Engineer: The target is the ribosome assembly RNA-binding protein YhbY from Calditrichota: MLSGKEKRALRAQGNQLRTEIWVGKEGISEGTLKALENSFNTKELVKIKLQENCPLEKQEVADILCRKTRSELVQILGNTILLYRPLPEEQ

The starting binder is an antibody Fv: VH: QVQLVQSGAEVKKPGASVKVSCKASGYLLVFGAVHWVRQAPGQGLEWMGRINIRDGATKYAPRLQDRVTMTRDTSTSTVYMELSSLRSEDTAVYYCARDDKLGGVRRDYWGQGTTVTVSS VL: DVVMTQSPLSLPVTLGQPASISCKSSQSLVGSNGKTRLNWFQQRPGQSPRRLIYEASNRDSGVPDRFSGSGSGTDFTLKISRVEAEDVGVYYCMQRFQSPYTFGQGTRLEIK

A model of the two together, with the target as the first chain:
């Protein structure tokens, strides 16, 4: 679980990120989850944007994505969600 | 701008210890790992170990594990590598390095190197 | 330990011509997640190393597209499509498949 200090550091990094995932009128699809997993295979911090036509609320999207990808919520700001998931260490 | 800034050059006698610092500038050092790599004069690169910043967990090259200690101070965004019982073959440039996996832009960062000379 | 073997160790190249560096590992570098744990580094004279390629084929941010990495399992190649003067230096492959992480011996690239 992320501490307050850790979330502050991640939010600062997140300000420099481009959105990688969009959630639109279809809500969270299998394609959405696959795209998010692919991003987390190379990165630890991913920015998602809800489009205006998204049928889900921001908190619902965050909760579903965190549960499905085993990631942690860093920030919801406007229509933007920032998620963190550590990459595994090498053996 | 993001940088890793290392402490200055050291001259040591055999049997002494050296502690090299590596300070992150331009961001908070909270996540990820910092690796230490050394390069003897005219030689290739040797991985020494790494420290995980979040929990302080370390992993050392077996050749060095009895003599190397890595620590971190998250409040100052600084990591340290200490090598004890120095020998002449420890003469090298010591680098800290970090892989930034957090953003959409993948890059590494290396310190400028710290020359450690071990001579009698 | 995983042994990394580079060839050639010395590579004189004419400006504007291609260059190719081979790296072979003593065992497969494919991790449990399917990622190939092979990186390429450049060290210009008097400078710290710089990563060019991660996971065998992905360029780091800011690395010119004349650099490309390829290979699978145990055999890897770094290619420079058109060598420029700034490419002079030593190139290292490195495995991050298992501890201790190990480098190849290095390939010194020089302009003829």
């Amino acid at each position: 679980m992320l501490s307050g200090k850790e979330k502050r550091a991640l939010r600062a990094q997140g300000n420099q990120l481009r959105t990688e995932i969009w959630v639109g009128k279809e809500g969270i699809s299998e394609g959405t989850l696959k795209a998010l997993e692919n991003s987390f295979n190379t990165k630890e911090l991913v920015k998602i944007k809800l489009q205006e036509n998204c049928p889900l609320e921001k908190q619902e999207v965050a909760d579903i994505l965190c549960r499905k990808t085993r990631s942690e919520l860093v920030q919801i700001l406007g229509n933007t969600i920032l998620l963190y998931r550590p990459l595994p260490e090498e053996q | 701008q993001v940088q890793l800034v290392q402490s200055g050059a050291e001259v040591k006698k055999p049997g002494a210890s050296v502690k090299v610092s590596c300070k992150a500038s331009g961001y908070l050092l909270v996540f990820g790992a910092v690796h230490w790599v050394r390069q003897a004069p005219g030689q290739g690169l040797e991985w020494m170990g790494r420290i995980n910043i979040r929990d302080g967990a370390t992993k050392y090259a077996p050749r060095l594990q009895d003599r190397v200690t890595m620590t971190r101070d998250t409040s100052t965004s600084t990591v340290y590598m200490e090598l004890s019982s120095l020998r002449s073959e420890d003469t090298a440039v010591y680098y800290c390095a970090r892989d930034d996996k957090l953003g959409g832009v993948r890059r590494d960062y290396w310190g400028q190197g710290t020359t450690v000379t071990v001579s009698s | 330990d995983v042994v990394m073997t580079q060839s050639p160790l010395s590579l004189p190249v004419t400006l504007g011509q291609p260059a190719s560096i081979s790296c072979k590992s003593s065992q497969s570098l494919v991790g449990s997640n399917g990622k190939t744990r092979l990186n390429w580094f450049q060290q210009r004279p008097g400078q710290s190393p710089r990563r060019l390629i991660y996971e065998a084929s992905n360029r780091d941010s800011g690395v010119p597209d004349r650099f490309s990495g390829s290979g699978s399992g145990t055999d890897f190649t770094l290619k420079i499509s058109r060598v420029e003067a700034e490419d002079v230096g030593v190139y290292y492959c490195m495995q991050r498949f298992q501890s201790p992480y190990t480098f190849g011996q290095g390939t010194r690239l020089e302009i003829k």

How does it sit on the target?

Analyst: All structures and outcomes here are computed predictions, untested by experiment. Numbering is sequential along each chain; binder residues are marked heavy or light, and unmarked ones are the target's.

Heavy V30, heavy F31 and heavy L102 cover a patch around helix residues E6, A9 and L10 and strand residue Y84. Heavy R54 forms a salt bridge with E6, and heavy K101 pairs backbones with E44. At the target's acidic tail, heavy R50 pairs with E89, while light R37, light R96 and light Y101 hold E90.

Engineer: True or false: heavy G103Y strengthens predicted binding.

Analyst: False; predicted binding gets weaker. The glycine only grazes L17 and K43, and with tyrosine the antibody cannot be placed reliably. The loop may have trouble accommodating a ring.

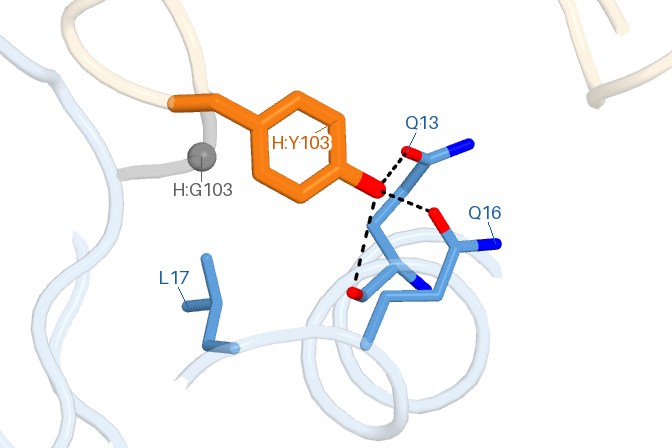
Heavy G103Y near Q13, Q16 and L17, with the old residue gray, the new orange and the target's blue. Only one of the repeated predictions is pictured each time, with dashes for its possible hydrogen bonds; a bond that most other predictions lack is treated as absent in the text.

Engineer: Should I expect heavy Y27S with heavy R50N to leave binding intact, or change it?

Analyst: Change it, for the worse, the prediction says. Heavy Y27 skims Q13 and heavy R50 pairs with E89, whereas the variant has no dependable arrangement. Losing that charge pair is a plausible cause, but the mutations are not separated.

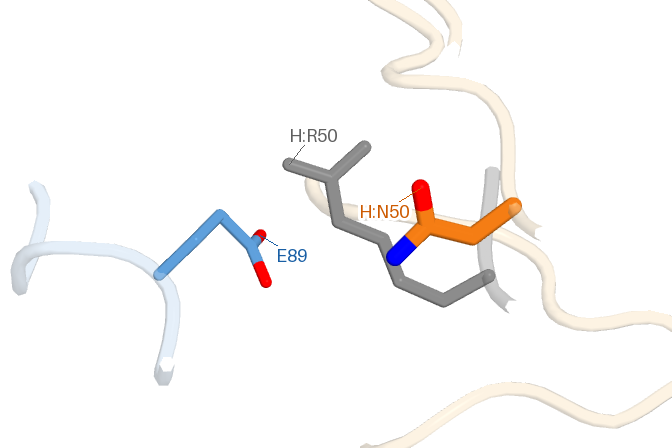
Heavy R50N beside target E89.

Engineer: How does light Y101K alter the way the binder recognises the target?

Analyst: Predicted recognition is about the same, so the incumbent stays. Tyrosine lies against E90 and hydrogen-bonds to it; lysine bonds to the Q91 backbone instead. One hold on the tail may substitute for another.

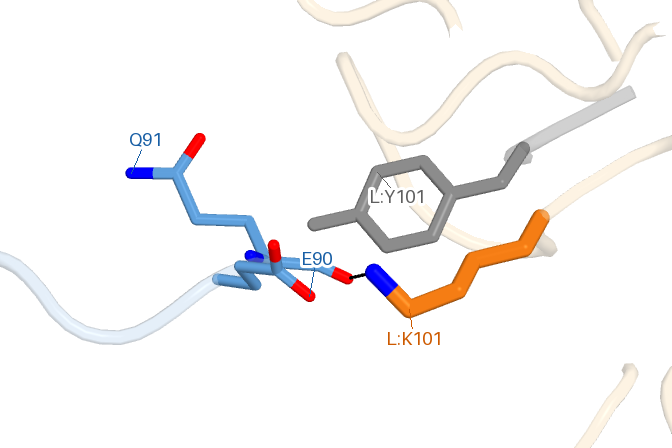
Light Y101K with target E90 and Q91.

Engineer: Explain what heavy L102V with light S99P does to binding.

Analyst: The pair impairs modelled binding. The leucine nestles among L10, Q13, L45 and Y84, the serine brushes Q91, and the variant's placement is uncertain. Valine may fall short of the patch, or proline may distort its loop.

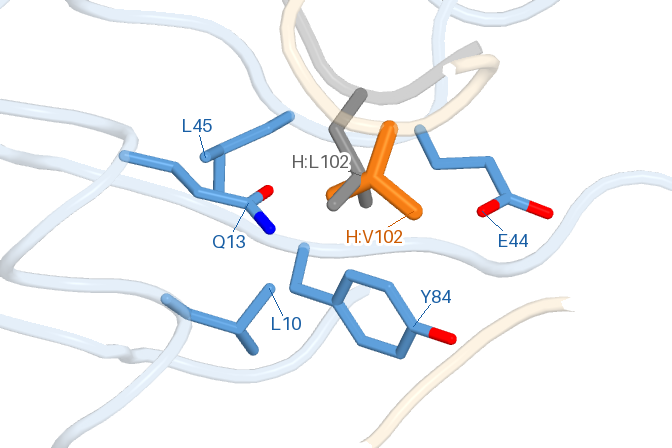
Heavy L102V among target L10, Q13, L45 and Y84.

Engineer: Evaluate the effect of light G31N with light R96H on affinity.

Analyst: Predicted affinity increases, and both mutations enter the incumbent. Asparagine bonds to the Q91 backbone, where glycine has no lasting contact. Histidine gives up arginine's salt bridge to E90 and just brushes E89. Heavy R50 switches from E89 to E90, and heavy K101 pairs with E89. The tail appears to settle differently, though neither mutation can be credited alone.

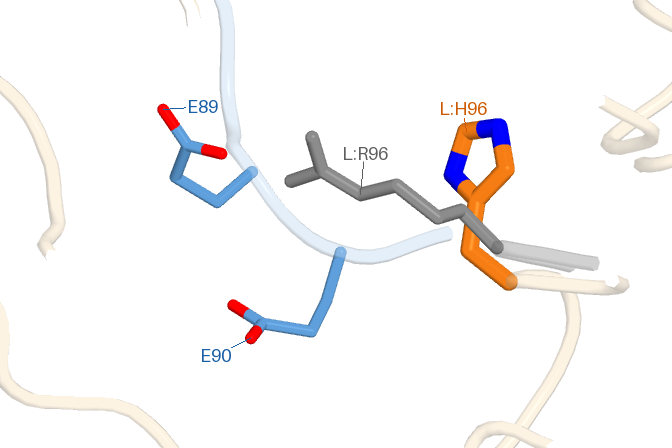
Light R96H beside target E89 and E90.

Engineer: True or false: heavy F31W strengthens predicted binding.

Analyst: False; predicted binding gets much weaker. Phenylalanine fits among L2, E6, L10 and Y84, while tryptophan yields no trustworthy complex. Its double ring probably overfills the space.

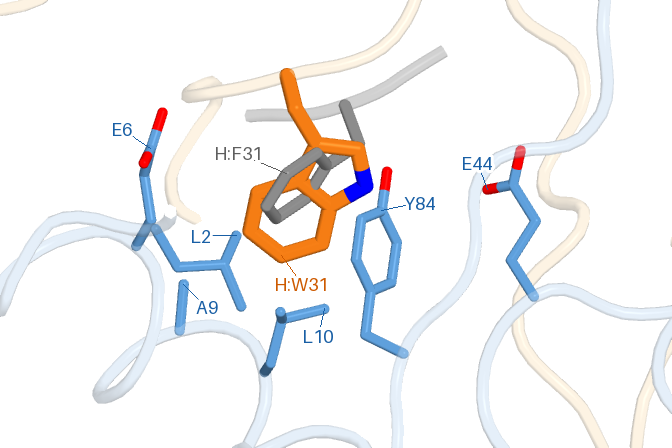
Heavy F31W among target L2, E6, L10 and Y84.

Engineer: Should I expect heavy R50K with heavy R106Y to preserve binding, or change it?

Analyst: Expect a large change for the worse. Heavy R50 pairs with E90 and heavy R106 bonds to the T42 backbone; the variant cannot be positioned with confidence. Lysine keeps the charge, so arginine's reach and forked hydrogen-bonding tip may matter at either site.

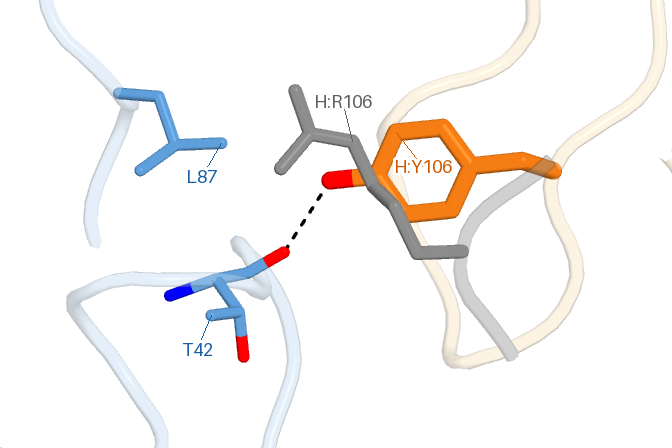
Heavy R106Y near target T42 and L87.

Engineer: How does heavy L102W alter recognition of the target?

Analyst: Modelled recognition worsens sharply. Leucine rests on L10, E44 and Y84, but tryptophan leaves the binding arrangement unresolved. This patch seems too tight for so large a side chain.

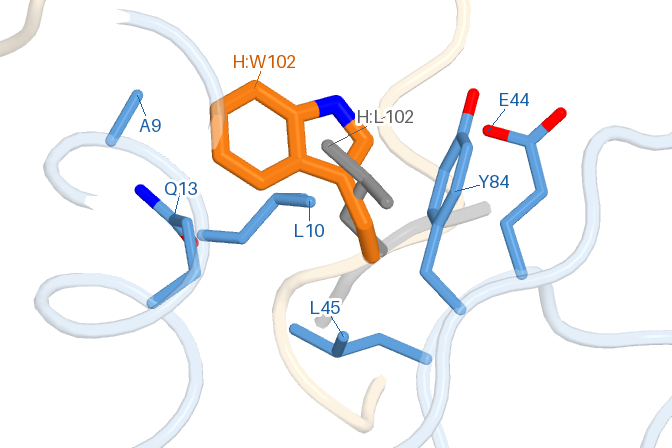
Heavy L102W among target L10, E44 and Y84.

Engineer: Explain what heavy F31V does to binding.

Analyst: It greatly enhances predicted binding and joins the incumbent. Valine keeps Y84 but releases L2, E6 and L10. Meanwhile heavy L28 meets A9, heavy R54 gains a salt bridge to E72, and the heavy T74 backbone bonds to K5. A smaller hydrophobic group probably lets the surrounding loops sit closer.

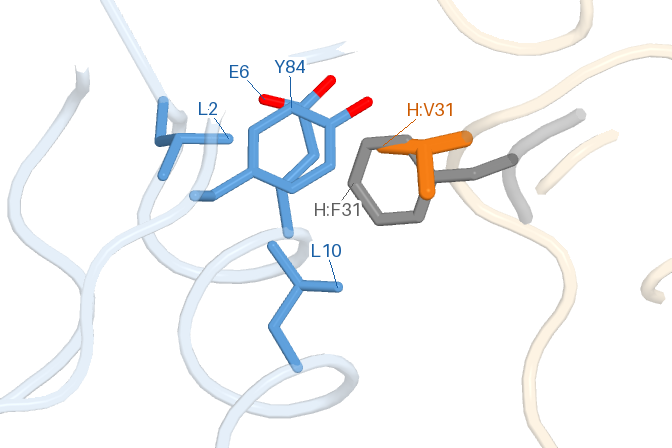
Heavy F31V with target L2, E6, L10 and Y84.

Engineer: Evaluate the effect of heavy H35Y with light K35H on affinity.

Analyst: Computed affinity decreases. The heavy mutation loses a hydrogen bond to E89, and the light one trades a bond to the N41 backbone for simple packing. Heavy K101 also loses its salt bridge to E89, and heavy R50 returns from E90 to E89. Either lost hydrogen bond, or this reshuffling, could be responsible.

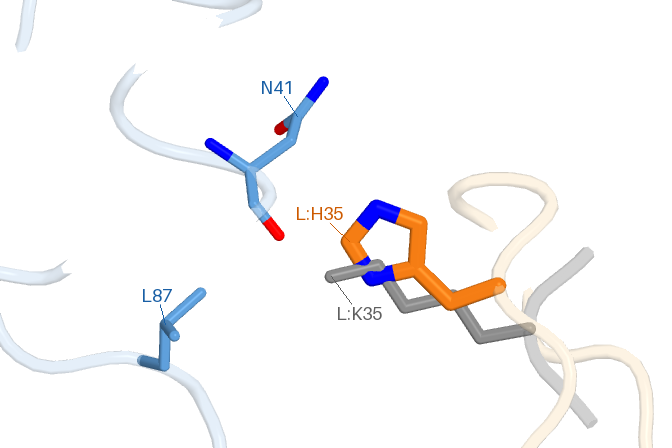
Light K35H near target N41 and L87.

Engineer: True or false: heavy L28I with light R37F strengthens predicted binding.

Analyst: True, predicted binding improves greatly, and both are carried forward. Isoleucine touches A9 just as leucine does. Phenylalanine lies against E90 and Q91, which the arginine by now only skims, and heavy K59 gains a salt bridge to E90. The ring may give the tail a flat surface to rest on, although its share of the gain is not isolated.

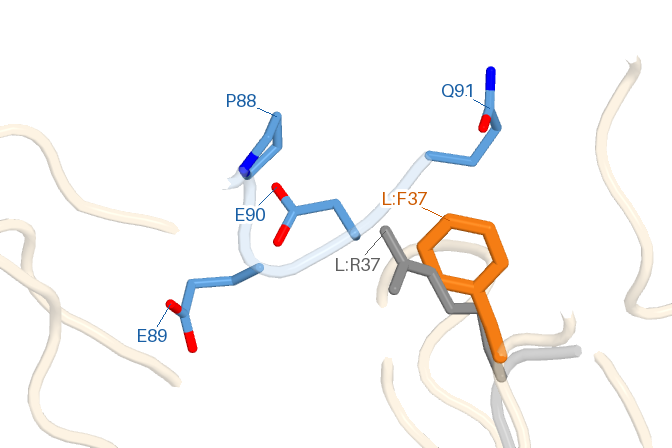
Light R37F alongside target P88, E89, E90 and Q91.

Engineer: Should I expect heavy G103I to leave binding intact, or change it?

Analyst: Leave it intact, by prediction, so glycine stays. Isoleucine leans on Q16 and L17, whereas glycine hardly reaches the target. Extra packing here apparently brings no net benefit.

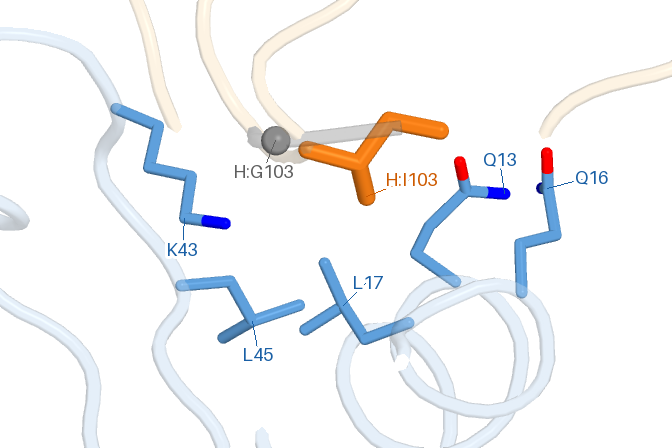
Heavy G103I near target Q16, L17 and K43.

Engineer: How does heavy I28L with heavy G104K alter recognition?

Analyst: Predicted recognition is essentially unchanged, and the incumbent stands. Leucine retains isoleucine's contact with A9. Glycine grazes L17, while lysine approaches the like-charged R18 with no evident net cost, perhaps because both side chains are flexible.

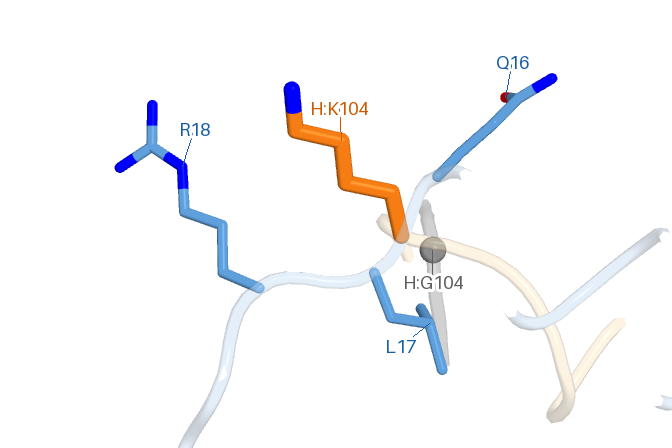
Heavy G104K near target Q16, L17 and R18.

Engineer: Explain what light Y101G does to binding.

Analyst: It severely impairs computed binding. Tyrosine packs against E89 and E90, hydrogen-bonding to both, while glycine holds neither. Heavy A33 and heavy H35 lose E89 too. Since lysine is tolerated in the starting design, the need may be for a side chain long enough to bond to the tail.

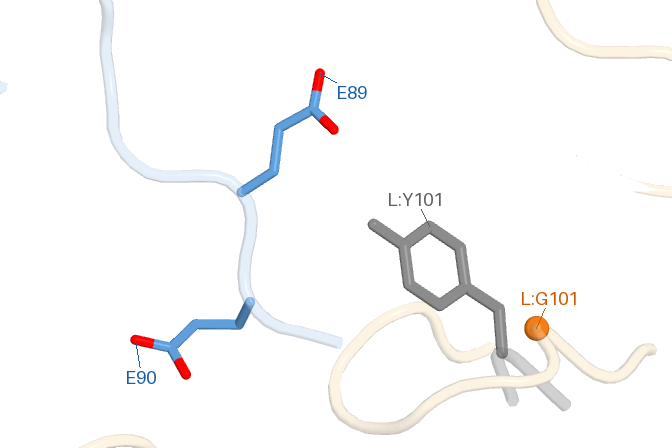
Light Y101G beside target E89 and E90.

Engineer: Evaluate the effect of light N31Q on affinity.

Analyst: There is no discernible effect on predicted affinity, and asparagine remains. It packs against Q91 and hydrogen-bonds to it, while the longer glutamine makes only glancing contact. That bond seems dispensable in this incumbent.

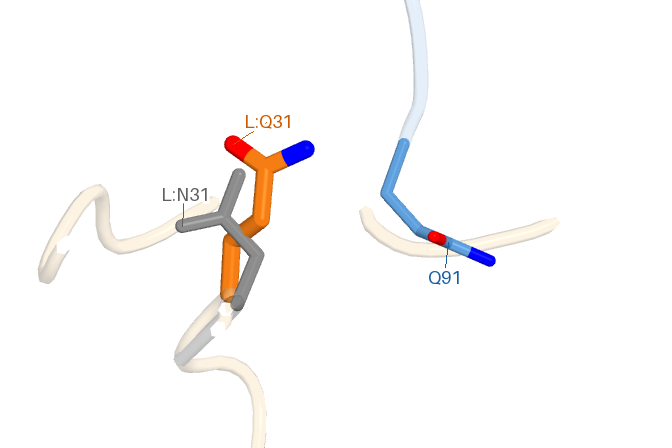
Light N31Q beside target Q91.

Engineer: True or false: on this incumbent, heavy G103Y strengthens predicted binding.

Analyst: False; predicted binding gets weaker. Glycine skims L17, K43 and L45, whereas tyrosine covers Q13, Q16 and L17 and bonds to the Q13 backbone. These added contacts do not explain the decline.

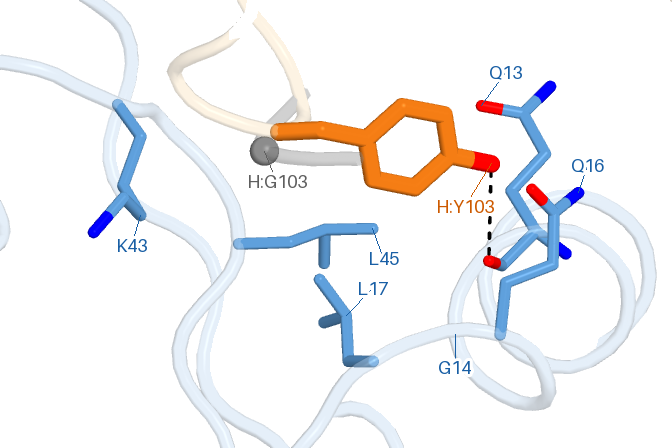
Heavy G103Y with target Q13, Q16, L17, K43 and L45.

Engineer: Should I expect heavy G32I with light Y101H to preserve binding, or change it?

Analyst: Change it, with a large predicted loss. Glycine just reaches Y84, and isoleucine finds no stable partner. Histidine keeps tyrosine's hold on E90 but drops E89, while heavy I28 comes off A9. Strain in the heavy loop or a looser tail could each contribute.

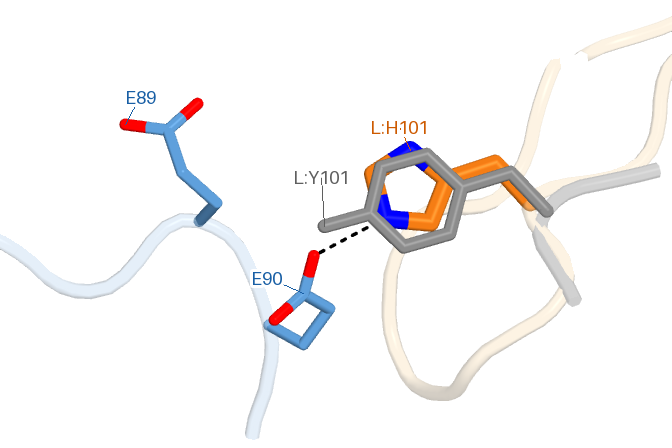
Light Y101H beside target E89 and E90.

Engineer: Which design comes out best overall?

Analyst: The incumbent with heavy L28I, heavy F31V, light G31N, light R37F and light R96H. It is predicted to bind far better than the start, with a confidently modelled interface: VH: QVQLVQSGAEVKKPGASVKVSCKASGYILVVGAVHWVRQAPGQGLEWMGRINIRDGATKYAPRLQDRVTMTRDTSTSTVYMELSSLRSEDTAVYYCARDDKLGGVRRDYWGQGTTVTVSS VL: DVVMTQSPLSLPVTLGQPASISCKSSQSLVNSNGKTFLNWFQQRPGQSPRRLIYEASNRDSGVPDRFSGSGSGTDFTLKISRVEAEDVGVYYCMQHFQSPYTFGQGTRLEIK

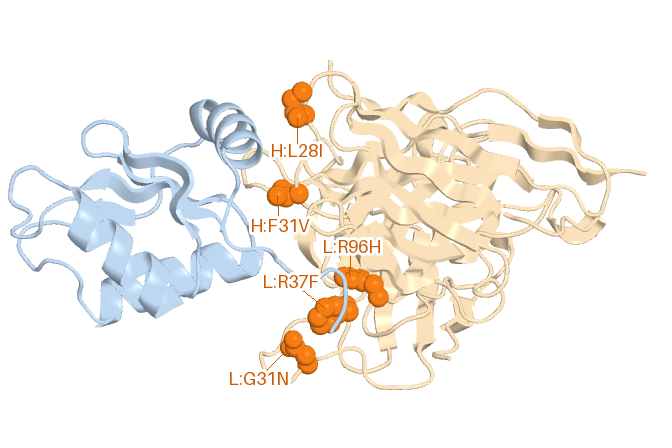
The final complex, with the target pale blue, the binder pale orange and side chains that differ from the start as orange spheres.

Engineer: What does this target want from a binder?

Analyst: Around A9, L10 and Y84, the predictions favor modest aliphatic side chains: valine at heavy 31, leucine at heavy 102, and isoleucine or probably leucine at heavy 28. Beside them, heavy R54 pairs with E6 and E72, while heavy K101 and heavy L102 bond backbone to backbone with E44 and L45.

At the acidic tail, they favor a mix of charge, hydrogen bonds and aromatic packing. Heavy R50 and heavy K59 pair with E90, heavy H35 and heavy K101 hold E89, and light F37 and light Y101 supply the rings. Positive charge is not needed everywhere, since the best design sheds light R37 and light R96.

They argue against tryptophan at heavy 31 or heavy 102, tyrosine at heavy 103, and removing the side chain at light 101.